Substitutions in a minibinder against a YCII-related protein

The target is a YCII-related domain-containing protein from Alphaproteobacteria.

Target sequence: MPRYMALFVGSPEAFALSGWDKLDDGARKEREIQGMKAWGDWHEQNKSKAADEGGPLGKTKRVDSKGVSDISNNVAGYMIVEADSHDAAAQLFLNHPHFAIFPGDAVEIMPCNPIPRLEDIQ

Starting binder sequence: SSSSEESEEIFEEVAEEIEEAEEKVEEEKEKNKDFEDLKWLFRFALFFLSTMGKILDNADKGDEKLFKNLKRQVRDFYDVFFAVLDEILEKKRR

All structures and changes in binding described here are computed predictions, not measurements.

1. Q: What do K54E in binder helix 2 and L70T in helix 3 do? A: They are expected to reduce affinity greatly, so the starting binder remains the working design. Lys54 hydrogen-bonds to target Gly58, Thr60, Asn73 and Val75, whereas Glu54 bonds only to the backbone of target Asn74. Thr70 loses leucine's packing against target Phe15. Either loss could matter.

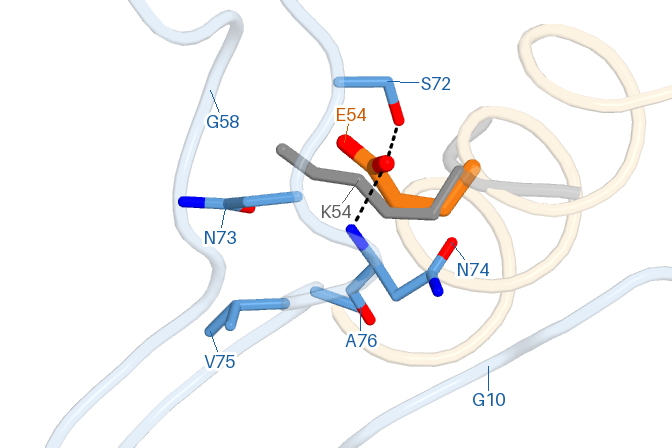
K54E, with the old side chain gray, the new one orange, and target residues including Gly58, Asn74 and Val75 blue. Dashes in these pictures mark polar contacts in a single prediction; the text follows the consensus of the predictions, so the two can differ.

2. Q: How do K39R in helix 2 and N69S in helix 3 fare? A: They are expected to enhance affinity, and both enter the working design. Binder position 39 has no lasting contact before or after, and Ser69 only grazes target Phe15 and Asp21, where asparagine packed. The benefit may be indirect, as binder Asp57 and Arg72 gain salt bridges to target Lys59 and Asp25, respectively.

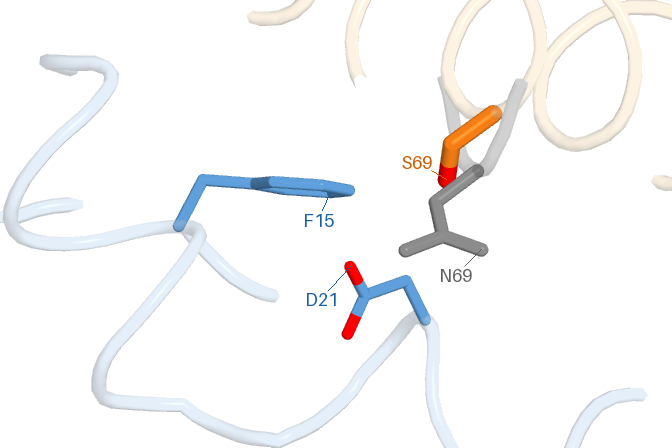
N69S with target Phe15 and Asp21.

3. Q: What follows from L66F and V84I, both in helix 3? A: This candidate is expected to be a weaker binder and is dropped. Phe66 keeps leucine's contact with target Phe15 and adds Pro12, while Ile84, like valine, rests on target Met36. These contacts do not explain the decline.

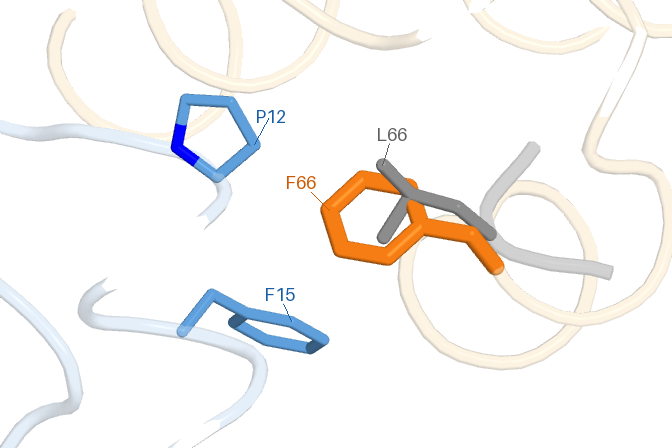
L66F with target Pro12 and Phe15.

4. Q: What happens with K54L and L66P? A: The pair is expected to reduce affinity and is not kept. Leu54 still packs against the target but cannot make lysine's hydrogen bonds to the backbone of target Gly58 and Val75. Pro66 loses contact with target Phe15, and proline may also disturb helix 3.

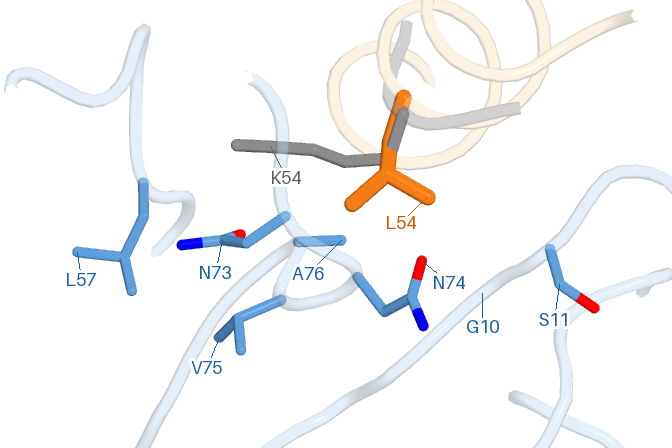
K54L with target Gly10, Asn74, Val75 and Ala76.

5. Q: How does helix 2 respond to F44V and S50V? A: A weaker binder is expected, so the working design stands. Val44 meets the same target residues as phenylalanine, Met36, Trp39 and Phe102, with a smaller nonpolar surface. Val50 lacks the hydroxyl that lets serine hydrogen-bond to the backbone of target Leu57 and Ala76. Both changes could contribute.

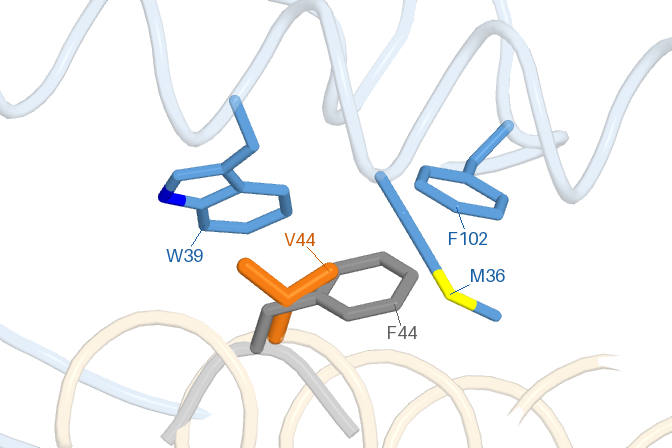
F44V with target Met36, Trp39 and Phe102.

6. Q: What does K54R do alongside F77A in helix 3? A: Together they are expected to reduce affinity sharply and are discarded. Arg54 retains lysine's contacts and adds a hydrogen bond to the backbone of target Leu57, while binder position 77 only skims target Glu32 either way. The contacts leave this unexplained, though Phe77 might support the binder's own fold.

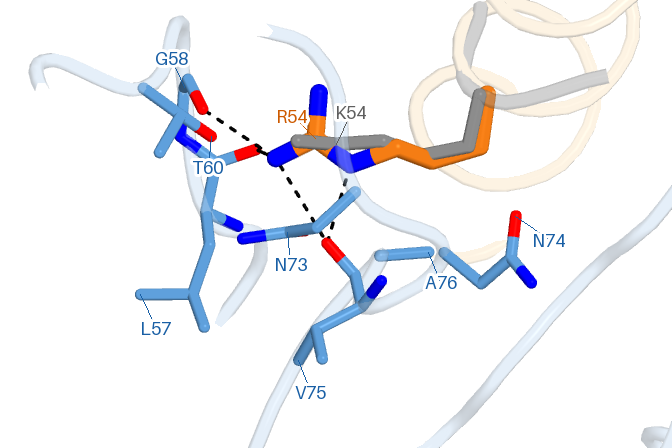
K54R with target Leu57, Gly58 and Val75.

7. Q: What if K54L is paired with R72L in helix 3? A: The candidate is expected to be a weaker binder and is set aside. Leu54 again forfeits lysine's hydrogen bonds to the target backbone. Leu72 removes a like-charge pairing with target Arg28, but also a salt bridge to target Asp25. The lost polar contacts may outweigh that relief.

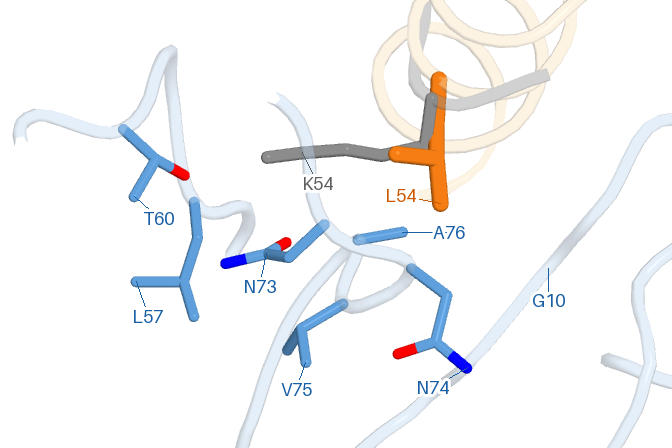
K54L with target Asn74, Val75 and Ala76.

8. Q: What comes of L70E and D76F in helix 3? A: They are expected to reduce affinity greatly, and neither is kept. No reliable bound arrangement emerges, so the new contacts are unknown. Leu70 packs against target Phe15 and Asp76 pairs with target Arg28 in the working design, so a charge beside the ring and a ring beside the charge are plausible mismatches.

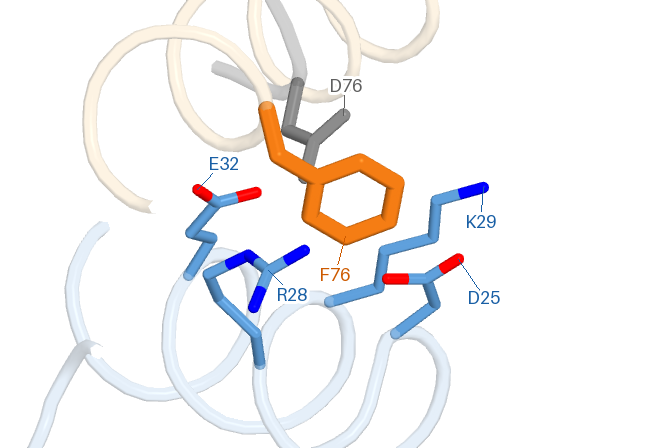
D76F laid onto the working design's pose, with target Asp25, Arg28, Lys29 and Glu32.

9. Q: What is the effect of R43Y and K54V in helix 2? A: This candidate is expected to be a stronger binder and becomes the working design. Tyr43 gives up arginine's salt bridge to target Glu53, but binder Arg39 takes it over. Val54 loses lysine's hydrogen bonds and nestles against target Gly10, Asn74 and Ala76. A compact nonpolar group may suit that spot, although neither substitution is tested alone.

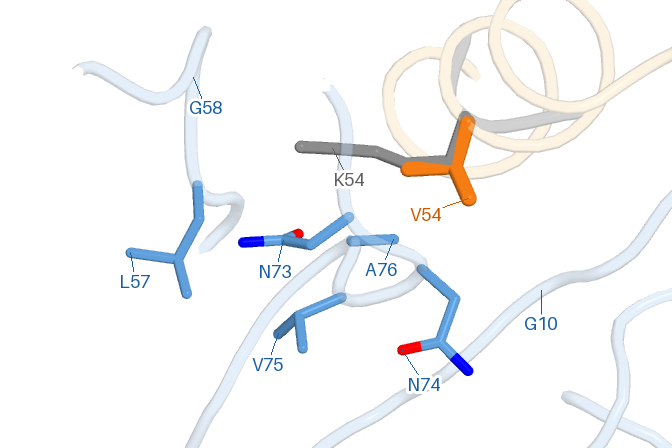
K54V with target Gly10, Asn74 and Ala76.

10. Q: How do M52W in helix 2 and A59F in the following loop fare? A: A much weaker binder is expected, and both are dropped. Methionine only brushes target Pro103, whereas Trp52 packs against it and target Phe15 and Trp20. Phe59, like alanine, meets target Pro12. The added bulk may displace neighbours, since binder Ile55 loses target Ser11 and binder Ser69 loses target Phe15.

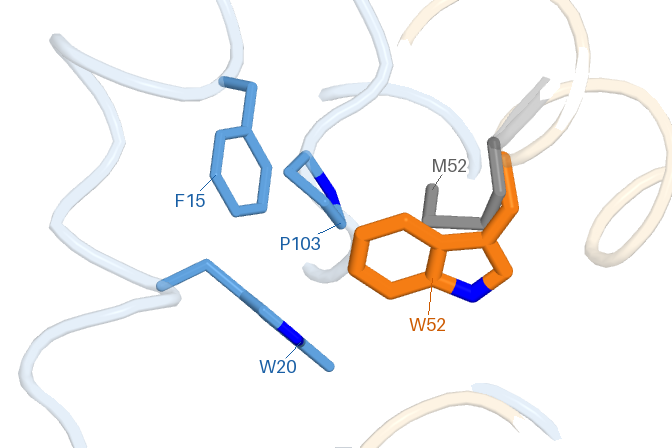
M52W with target Phe15, Trp20 and Pro103.

11. Q: What do F47I and N58R in helix 2 do? A: They are expected to enhance affinity and join the working design. Ile47 loses target Gly77 but keeps phenylalanine's packing against target Phe8, Trp39, Gly55 and Pro56. Arg58 stays on target Pro12 and trades asparagine's hydrogen bond to target Asn73 for bonds to Ser72 and Asn74, with added packing. Its longer polar reach may help, but its effect cannot be separated from that of Ile47.

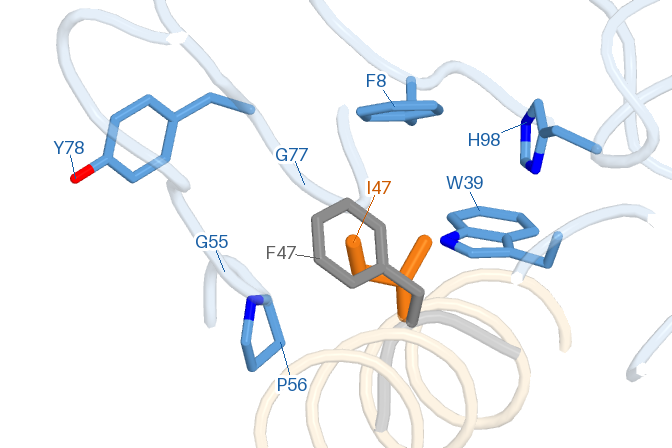
F47I with target Phe8, Trp39, Gly55 and Pro56.

12. Q: What follows from S50G in helix 2 and D79E in helix 3? A: The pair is expected to reduce affinity greatly and is rejected. Gly50 loses serine's hydrogen bonds to target Leu57 and Ala76 and may loosen the helix. Glu79 loses only a faint contact with target Lys29, making S50G the likelier cause.

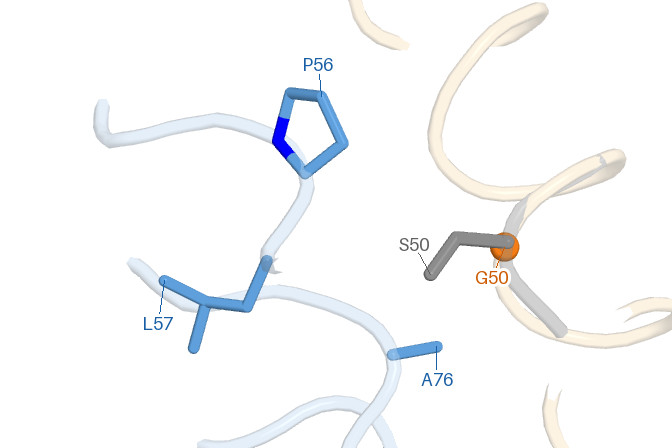
S50G with target Pro56, Leu57 and Ala76.

13. Q: What happens with F48L in helix 2 and V80K in helix 3? A: The candidate is expected to be a far weaker binder and is discarded. Its placement on the target is too uncertain to assign contacts. In the working design, Phe48 lies against target Phe102, and Val80 against target Lys29, Glu32 and Ile33. Losing the aromatic pairing or adding positive charge near target Lys29 could be responsible.

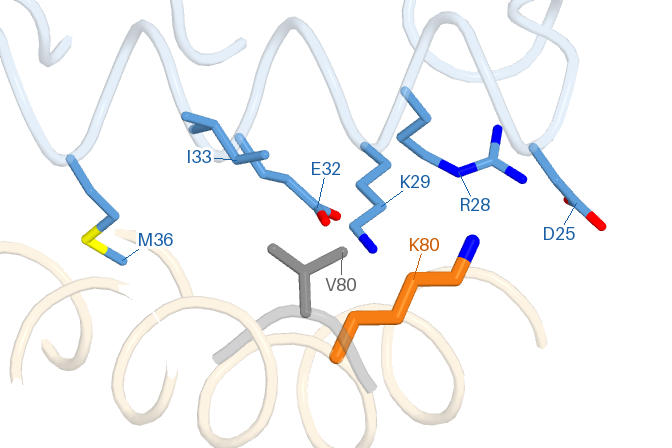
V80K with target Lys29, Glu32 and Ile33.

14. Q: What about E19Y in helix 1 with V80W? A: These substitutions are expected to reduce affinity and are not carried forward. Tyr19 just reaches target Pro56, where glutamate had no lasting contact. Trp80 keeps target Glu32 and Ile33 but exchanges Lys29 for Met36. The larger rings may shift the fit, as binder Arg58 loses a hydrogen bond to target Ser72.

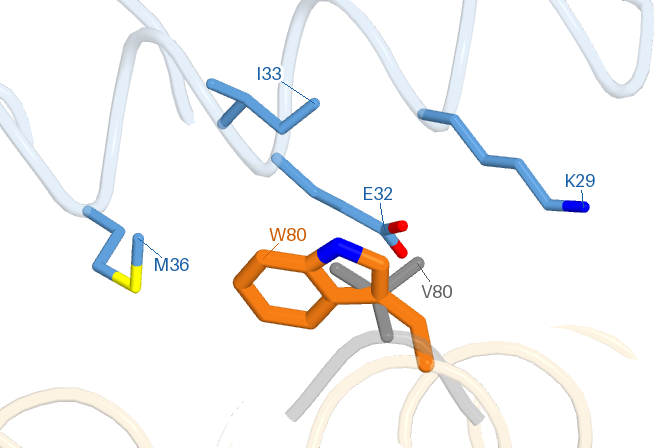
V80W with target Lys29, Glu32, Ile33 and Met36.

15. Q: How does a candidate with I47H and L70I compare? A: It is expected to be a much weaker binder, so the working design stays. His47 gains a hydrogen bond to target His98 but loses packing against target Gly55 and Pro56, suggesting that a polar ring suits this largely nonpolar site poorly. Ile70 still meets target Phe15, though its different branching may also matter.

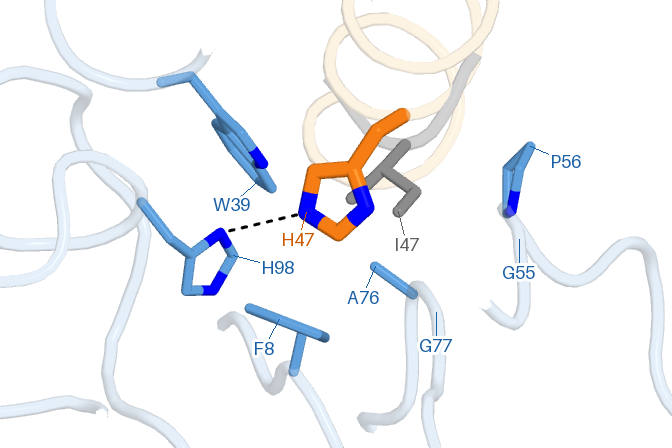
I47H with target Phe8, Trp39, Pro56 and His98.

16. Q: What comes of I55K and R58T in helix 2? A: They are expected to reduce affinity steeply and are dropped. Lys55 keeps target Phe15 and forms a salt bridge with target Asp21, but leaves Ser11 and Pro12. The short Thr58 retains only target Pro12, losing arginine's hydrogen bonds. The new charge pair apparently cannot offset these losses.

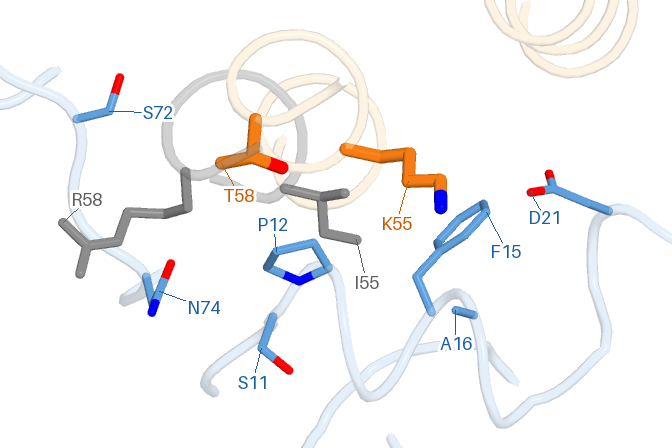
I55K and R58T with target Pro12, Phe15, Asp21, Ser72 and Asn74.

17. Q: What does W40M in helix 2 do together with L70V? A: A far weaker binder is expected, and neither is kept. Binder Trp40 spans target Trp39, Gly40 and His43, whereas Met40 reaches only His43. Val70 still contacts target Phe15 with a shorter side chain. Reduced nonpolar coverage is a plausible cause.

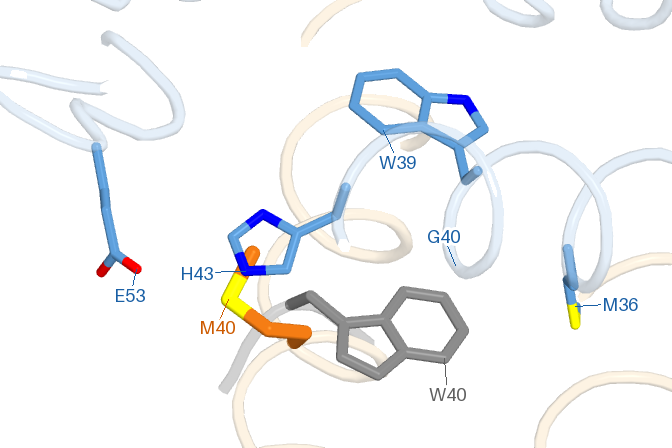
W40M with target Trp39, Gly40 and His43.

18. Q: What is the effect of M52K and R58L? A: The pair is expected to reduce affinity greatly and is rejected. Leu58 packs against target Pro12 and Ser72 through Asn74 but cannot supply arginine's hydrogen bonds. Lys52 loses methionine's light contact with target Pro103 and brings charge near a nonpolar patch. Either could be costly.

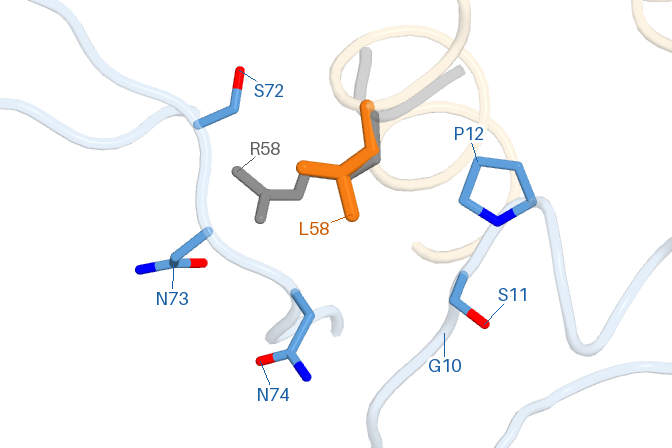
R58L with target Pro12, Ser72, Asn73 and Asn74.

The best design overall is candidate 11, which carries K39R, R43Y, F47I, K54V, N58R and N69S. It is expected to be a much stronger binder than the starting design.

Final binder sequence: SSSSEESEEIFEEVAEEIEEAEEKVEEEKEKNKDFEDLRWLFYFALIFLSTMGVILDRADKGDEKLFKSLKRQVRDFYDVFFAVLDEILEKKRR

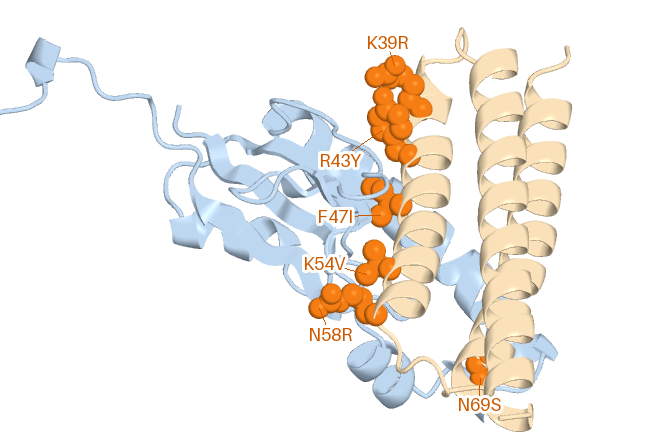
The final complex, with the target pale blue, the binder pale orange, and side chains that differ from the start as orange spheres.

The predictions favor a binder whose helix 2 presents a largely nonpolar face. Aromatic Trp40, Phe44 and Phe48 cover the region around target Trp39 and Phe102, Ile47 fits beside target Phe8 and Pro56, and compact Val54 sits against target Gly10 and Ala76. Binder Ile55 joins Leu66 and Leu70 of helix 3 around target Phe15, while binder Val80 rests on target Ile33.

The favored polar contacts are a small hydroxyl at binder position 50 for the backbone of target Leu57 and Ala76, and a long hydrogen-bond donor at 58 for target Ser72 and Asn74. Binder Arg39 and Asp76 complement the charges of target Glu53 and Arg28.

Because substitutions come in pairs, advice on single positions is inference. With that limit, the predictions argue against polar or charged groups at binder positions 47, 55 and 80, extra bulk at 52, 59 and 80, and replacing Ser50, Arg58 or Leu70. An added contact does not by itself mean higher predicted affinity.